The target was a bacterial DUF1971 domain-containing protein.

Target sequence: MPLNLTAYQKTPVFTQETIPKVLLHRHTTKEGSWGKISIISGQLCYRILTDPPEEYWLTPDSPGIVEPQVPHQVESLDPVEFYVEFYHEAES

Starting binder sequence: GRVVRELKEILKKFGLEKEYTIEQEGDIIIVKAKDGEEIEFGVNEKEDVIEYLIFMQALNNKKIALKLLNDYSKYMPKKLREVYLKYINQ

The predicted pose of the binder on its target:
Amino acid sequence: MPLNLTAYQKTPVFTQETIPKVLLHRHTTKEGSWGKISIISGQLCYRILTDPPEEYWLTPDSPGIVEPQVPHQVESLDPVEFYVEFYHEAES
Amino acid sequence: GRVVRELKEILKKFGLEKEYTIEQEGDIIIVKAKDGEEIEFGVNEKEDVIEYLIFMQALNNKKIALKLLNDYSKYMPKKLREVYLKYINQ
């Protein structure tokens, strides 16, 4: 995650019952936009949908980093509380 | 297809037609934002596209998000709708 990122948005806290369906679908962020998936409690499966795909279990000690325009999704099979922060790459 | 036309009409109704394009490739609906975001849905998942629009507008344009949420609340679980209402009203 680059050092020159500036936070610009933060989602509500979601649970396994309130995860927006967009996050469960294959999707990308905007150009120049990074995401940080922060787990408050529980765990969340984070898939980077590259070839080959990569899978990570996110926990309070292991946040997820979403790179700009990289296809990804999340999945919750277990109770979880999490939120997402969005960051701009700094303008020159 | 019929679903793509319906979704394009929704975009027009809420003033979003210049912000998003909707394409169909077989049984997949691809929604592309002009800023590079892209998401895939099945052709039978119109309701998920509407939720996506609500999610994105809650982040970017809360007035449009509220209008969408008011018109399409039946497509969302009550708990998720309440989450978005709280977020929009902060």

All structures and effects on binding described here were computed, not measured.

## Mutant 1

The first mutant was I39->V/L59->I. Binder I39, on strand 3, lay against target V22, H25 and H27, while binder L59, on helix 2, touched target Q9 and T11. The pair was predicted to be neutral, and the starting binder remained the parent sequence. The shorter V39 no longer reached target H25, and I59 exchanged target T11 for F86. The changes may have been individually harmless or may have offset each other.

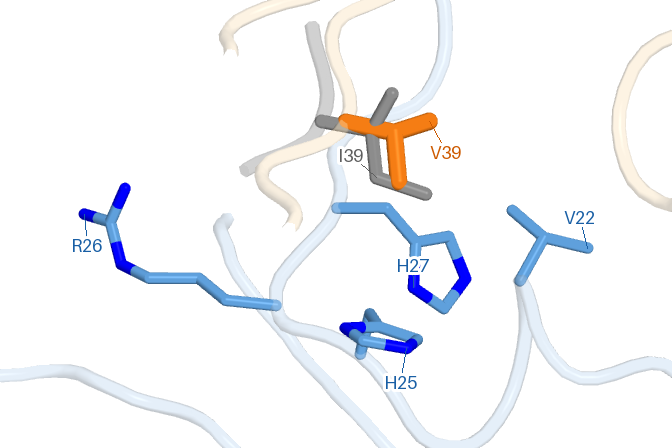
I39->V beside target V22, H25, R26 and H27, with the old side chain gray, the new one orange and target residues blue. Each close-up shows one of several predicted models, with close polar atoms joined by dashes; the text goes by what most predictions agree on, which may be fewer bonds.

## Mutant 2

E51->D/N60->D altered helix 2, where E51 touched target P20 and K21 and N60 hydrogen-bonded to target Q9. The mutant ranked better and became the parent sequence. D51 kept a hydrogen bond to the target K21 backbone, and D60 formed a salt bridge with target K30, although binder D48 lost its bridge to K21. The new charge pair plausibly helped, but neither change was tested alone.

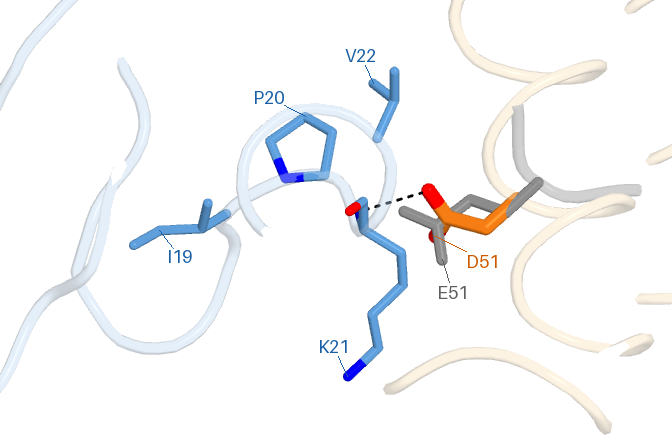
E51->D beside target I19, P20, K21 and V22.

## Mutant 3

D51->V replaced the aspartate bonded to the backbone of target K21. This change was predicted to be strongly deleterious and was dropped. Valine found no lasting contact, and binder E40 and D48 lost their hydrogen bonds to target H25. A side chain able to accept a hydrogen bond probably helped to seat this whole region.

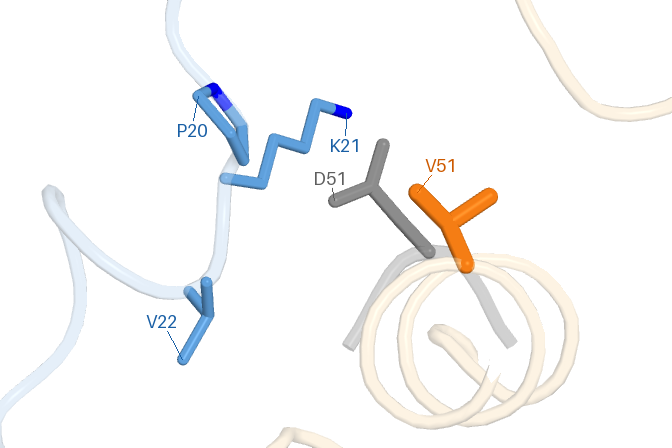
D51->V near target P20, K21 and V22.

## Mutant 4

In E37->D/E38->R/E45->Q, the original E37 rested on target T29 and K30, E38 bonded through its backbone to target T28, and loop residue E45 grazed target H25. The ranking hardly moved, so the parent sequence stayed. D37 bonded to the target K30 backbone, but binder D35 and G36 lost backbone bonds to target E31 and Q69. R38 maintained the pairing with T28 while bringing a like charge near target R26. Gains and losses may have cancelled.

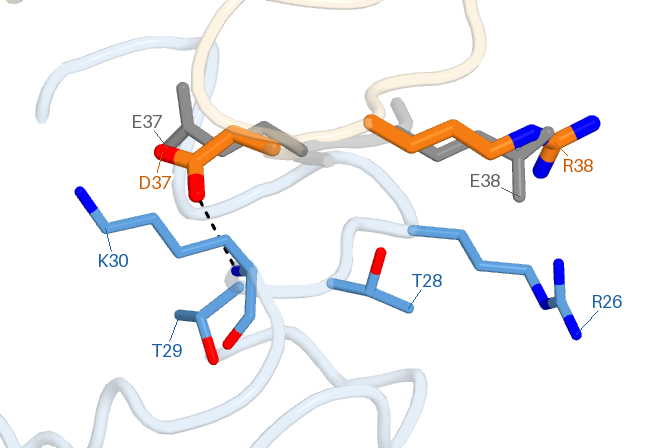
E37->D/E38->R with target R26, T28, T29 and K30.

## Mutant 5

E38->K/Y84->M changed the strand residue paired with target T28 and a helix 4 tyrosine that only brushed target P20. The combination was predicted to strengthen binding, and both changes were carried forward. K38 preserved the backbone bonds, M84 lay at the fringe of target P12 and F14, and binder L80 gained contact with target F14 and P20. Closer nonpolar packing, the charge reversal or both could have been responsible.

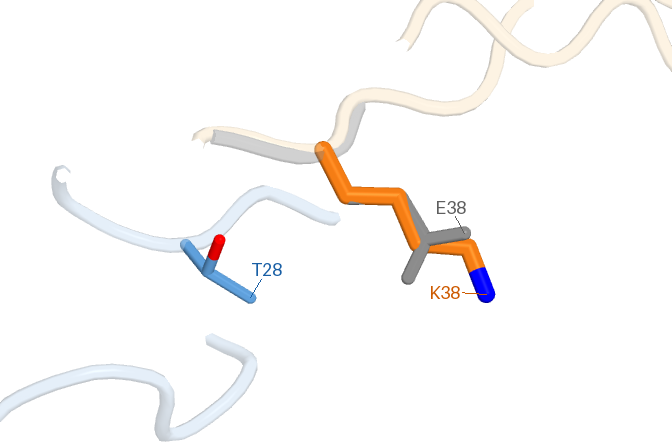
E38->K opposite target T28.

## Mutant 6

E37->D/I39->V shortened two side chains on strand 3, the first lying against target T29 and K30, the second against target V22 and H27. The mutant ranked worse and was set aside. V39 retained the isoleucine's partners. D37 again bonded to the target K30 backbone, and binder D35 and G36 again lost their backbone bonds, suggesting that aspartate pulled the start of the strand out of position.

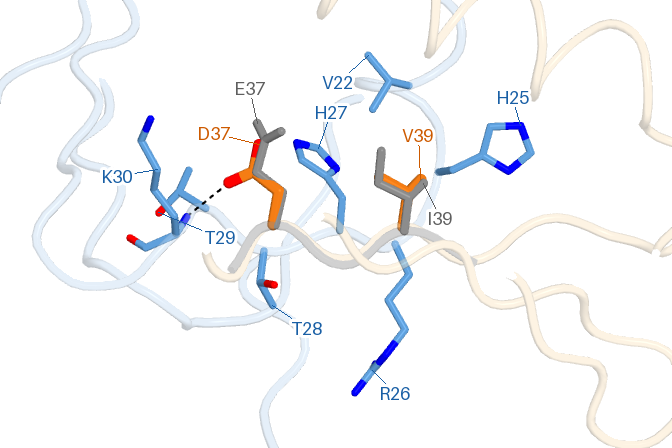
E37->D/I39->V along target V22 and H25 through K30.

## Mutant 7

E45->P/K79->N replaced a loop glutamate in marginal contact with target H25 and a helix 4 lysine salt-bridged to target E17. Binding was predicted to weaken, and neither change was kept. P45 had no persistent partner, while N79 only skimmed target E17 and T18. Loss of the charge pair was a likely cause, though proline may also have strained the loop.

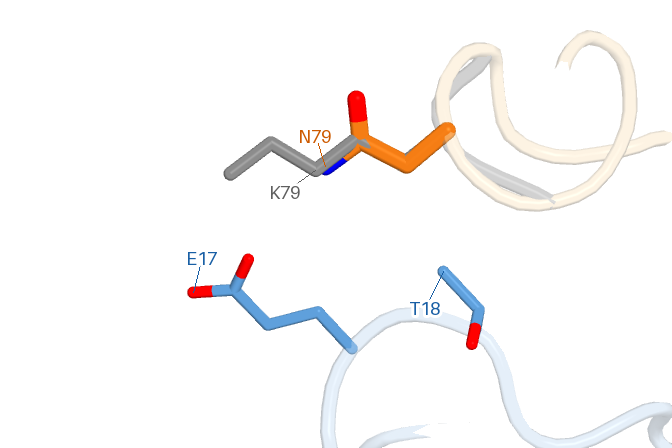
K79->N near target E17 and T18.

## Mutant 8

F14->Y/I64->K involved binder residues on helices 1 and 3, neither in sustained contact with the target. It ranked worse than the parent sequence, which was retained. The new residues also stayed off the interface, yet binder D51 lost its bond to the target K21 backbone. Direct contacts at the changed sites offered no explanation; the more polar side chains may have disturbed the binder's own packing.

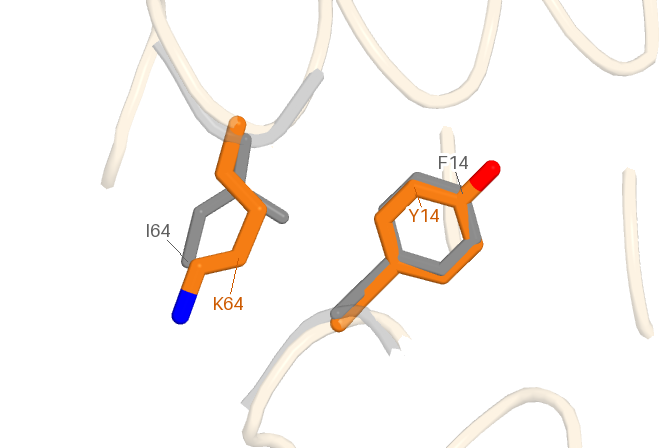
F14->Y/I64->K in the binder, with no target residue near enough to show.

## Mutant 9

I39->V was next made alone, at the strand position facing target V22 and H27. It was predicted to be beneficial and entered the parent sequence. Valine touched the same residues, so the contacts did not explain the gain, although a smaller branched side chain may have fitted more comfortably. The result implicated E37->D as the liability in mutant 6.

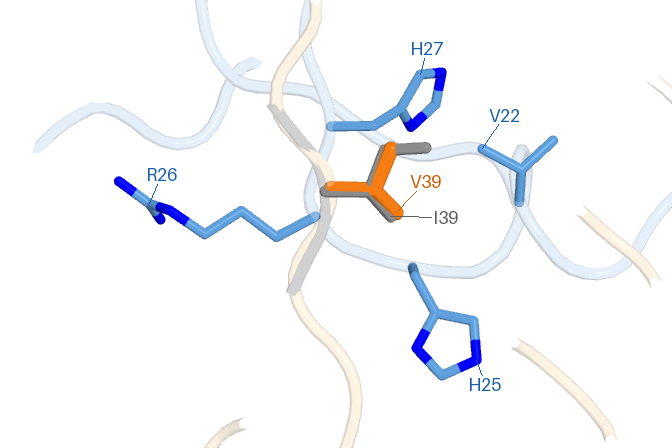
I39->V facing target V22, H25, R26 and H27.

## Mutant 10

F55->M removed a helix 2 aromatic ring nestled against target F14, P20 and V22. The change was predicted to be deleterious and was not adopted. Methionine reached only P20, and binder D51 lost its hold on target K21. A broad, rigid ring apparently covered this nonpolar patch better than a flexible chain did.

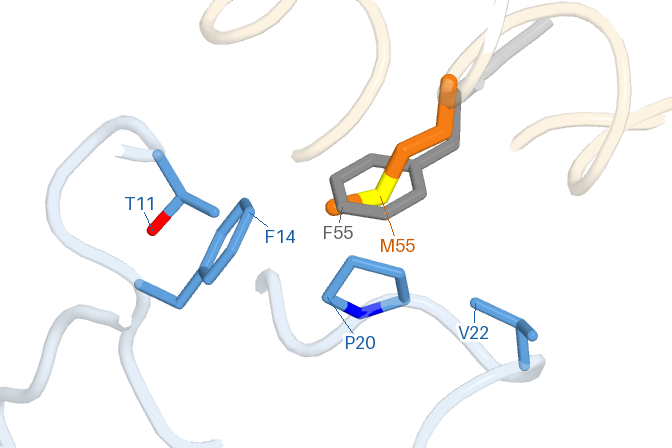
F55->M among target T11, F14, P20 and V22.

## Mutant 11

E37->D/L59->I altered the glutamate lying on target T29 and K30 and the leucine touching target Q9 and T11. This mutant ranked far worse and was discarded. D37 bonded to the target K30 backbone as before, while binder D35, G36 and K38 each lost backbone bonding. I59 still touched Q9 but lacked the leucine's backbone bond to it. Both sites probably suffered, and a cost from isoleucine would also explain why mutant 1 showed no gain.

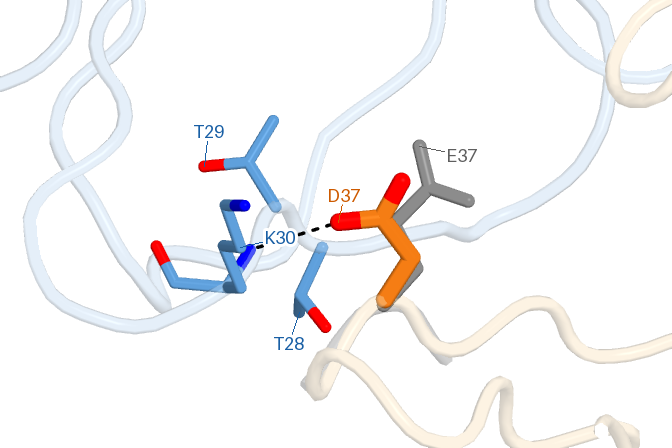
E37->D beside target T28, T29 and K30.

## Mutant 12

D35->Y/G36->N/K38->N reworked the entry to strand 3. D35 had formed a salt bridge with target K30, and the three backbones had bonded to target E31, Q69 and T28, respectively. Binding was predicted to weaken greatly, so the parent sequence stood. Y35 and N36 were disengaged, N38 merely grazed target H27 and T28, and binder E40 lost target R26. The strand seemed to have peeled away, though no single change could be blamed.

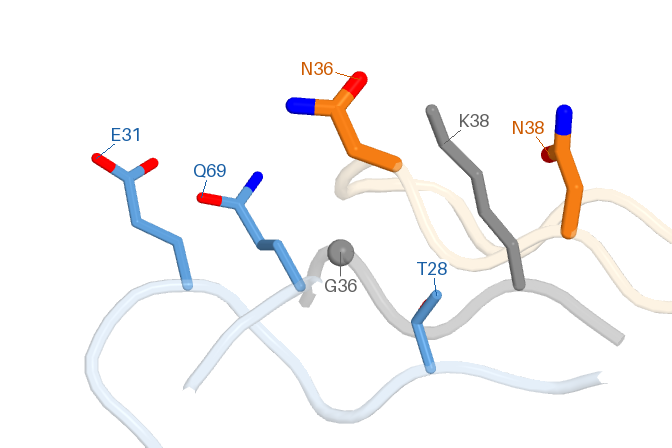
G36->N/K38->N with target T28, E31 and Q69.

## Mutant 13

D51->W/L59->D replaced the helix 2 residues that engaged target K21 and target Q9 and T11, respectively. The pair was predicted to be strongly deleterious and was rejected. W51 still touched K21 and D59 still touched Q9, but the hydrogen bonds at those sites were gone. Tryptophan, like valine, could not supply aspartate's acceptor group, and a charge was probably ill suited to the space leucine had filled.

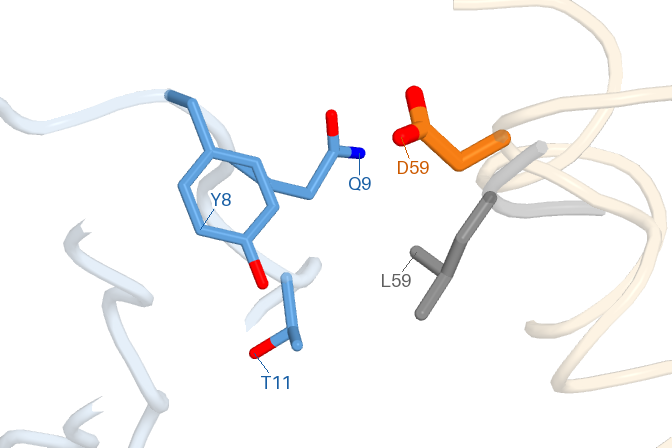
L59->D near target Y8, Q9 and T11.

## Mutant 14

K38->E/D60->N restored two starting residues, where K38 paired with target T28 and D60 formed a salt bridge with target K30. The reversion ranked worse and was not kept. E38 preserved the backbone bonds, whereas N60 made only glancing contact with target Q9. The missing salt bridge was the simplest explanation, in line with mutant 2, but the charge at position 38 may also have mattered.

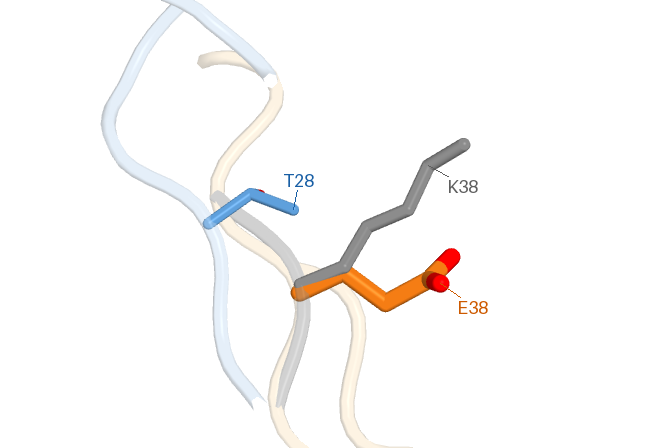
K38->E opposite target T28.

## Mutant 15

Y87->M replaced a helix 4 tyrosine that lay on target P12 and hydrogen-bonded to target Q9 and the K10 backbone. The predicted effect was neutral, and the parent sequence kept its tyrosine. Methionine retained only the P12 contact, and binder L80 slipped off target F14 and P20. The tyrosine's hydrogen bonds therefore seemed to add little, perhaps because water could replace them.

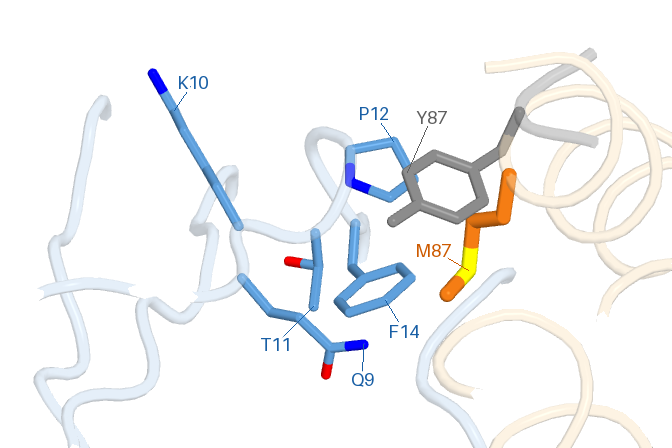
Y87->M beside target Q9 through P12 and F14.

## Mutant 16

F41->E/E45->Q changed two neighbours of target H25: F41 on strand 3 leaned against it, and E45 scarcely reached it. The mutant ranked far worse and went no further. E41 hydrogen-bonded to H25, but binder E40 and D48 lost their own bonds to that histidine, and Q45 made no stable contact. Since E45->Q had been tolerated within mutant 4, exchanging the aromatic ring for a charge was the likelier cause.

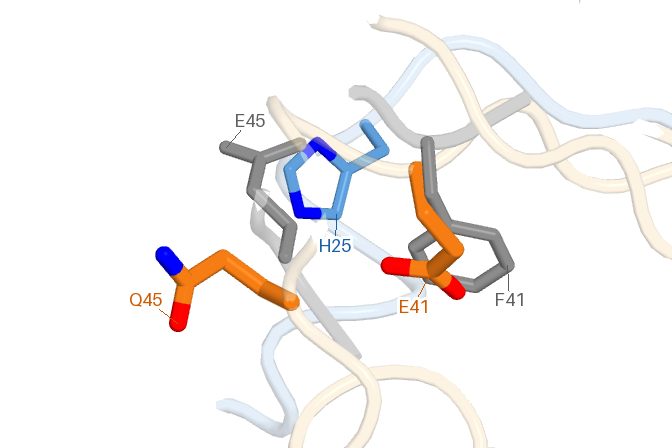
F41->E/E45->Q around target H25.

## Mutant 17

E37->V/K38->S substituted the residue resting on target T29 and K30 and its neighbour paired with target T28. Together they were predicted to be neutral, leaving the parent sequence unchanged. V37 touched K30, S38 kept the backbone bonds, and binder G36 gained a bond to T28. These positions apparently accepted quite different side chains when the backbone pairing survived.

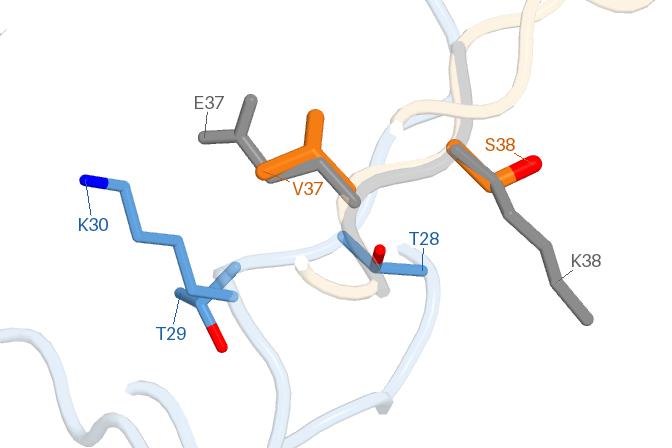
E37->V/K38->S along target T28, T29 and K30.

## Mutant 18

K38->E/F55->Y/Y87->M spanned the interface: K38 paired with target T28, F55 covered target F14, P20 and V22, and Y87 met target Q9, K10 and P12. The set was predicted to weaken binding and was dropped. E38 kept the backbone bonds and M87 stayed on P12, but neither Y55 nor binder L80 reached target F14. As Y87->M alone had been neutral, suspicion fell on the added hydroxyl at 55, the acid at 38, or both.

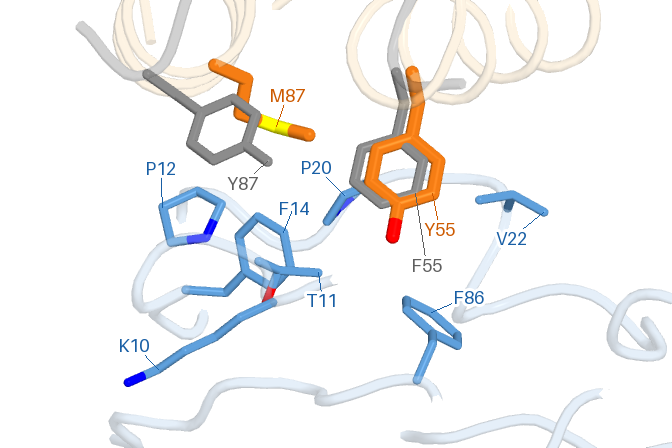
F55->Y/Y87->M with target K10, T11, P12, F14, P20, V22 and F86.

## Mutant 19

L80->M/M84->Y/Y87->M remodelled helix 4. L80 had touched target F14, T18 and P20, M84 had brushed target P12 and F14, and Y87 had engaged target Q9, K10 and P12. The mutant ranked better, and all three changes were kept. M80 lay against target T18 and I19, Y84 skirted target P20 and K21, and M87 rested on P12, while binder F55 shifted from target F14 to T11. The helix may have fitted better as a whole, but the contacts singled out no cause.

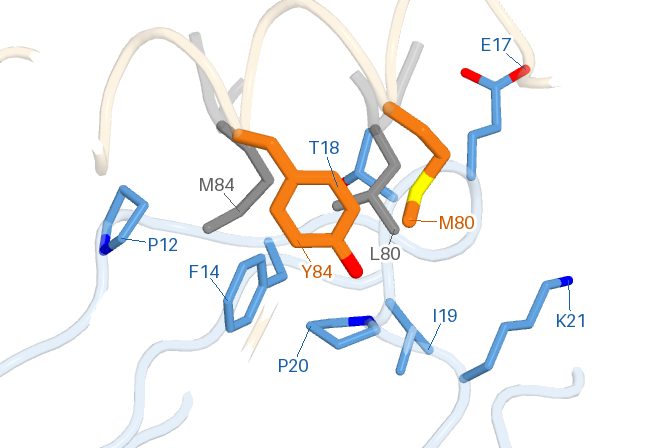
L80->M/M84->Y beside target P12, F14 and E17 through K21.

## What the predictions favored

Mutant 19 was the best design overall and ranked far better than the starting binder. It carried E38->K/I39->V/E51->D/N60->D/L80->M/Y87->M, position 84 having returned to tyrosine.

Final binder sequence: GRVVRELKEILKKFGLEKEYTIEQEGDIIIVKAKDGEKVEFGVNEKEDVIDYLIFMQALDNKKIALKLLNDYSKYMPKKMREVYLKMINQ

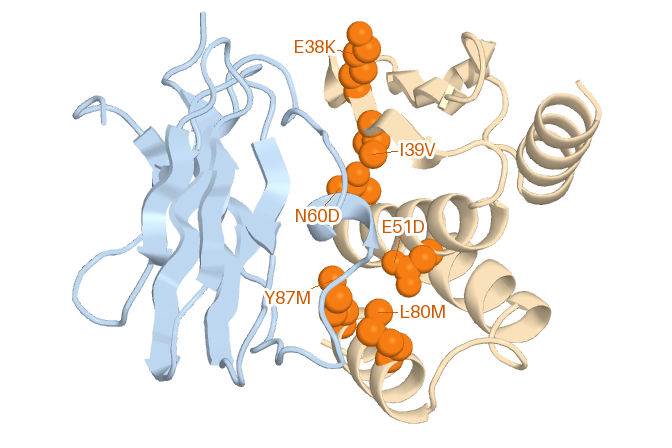
The final complex, with the target pale blue, the binder pale orange and side chains that differ from the start as orange spheres.

The predictions favored a binder whose residues 35 to 40 ran along target H25 to E31, held by backbone hydrogen bonds. The preferred version of this segment had D35 and G36 at its entry and a compact valine at 39, followed by phenylalanine at 41 against target H25. On helix 2, they favored aspartate at 51 for the target K21 backbone, phenylalanine at 55 over target P20 and V22, and leucine at 59 beside target Q9. An acid at 60 facing target K30 and a base at 79 facing target E17 also appeared useful, as did methionines at 80 and 87, although this support came from combined changes.

Binder positions 38 and 87 allowed some variety. The features to avoid, judging from the designs that ranked worse, were a nonpolar residue at 51, methionine at 55 and, less certainly, aspartate at 37, tyrosine at 55, isoleucine at 59, acids at 38, 41 or 59, and added bulk at 35 and 36.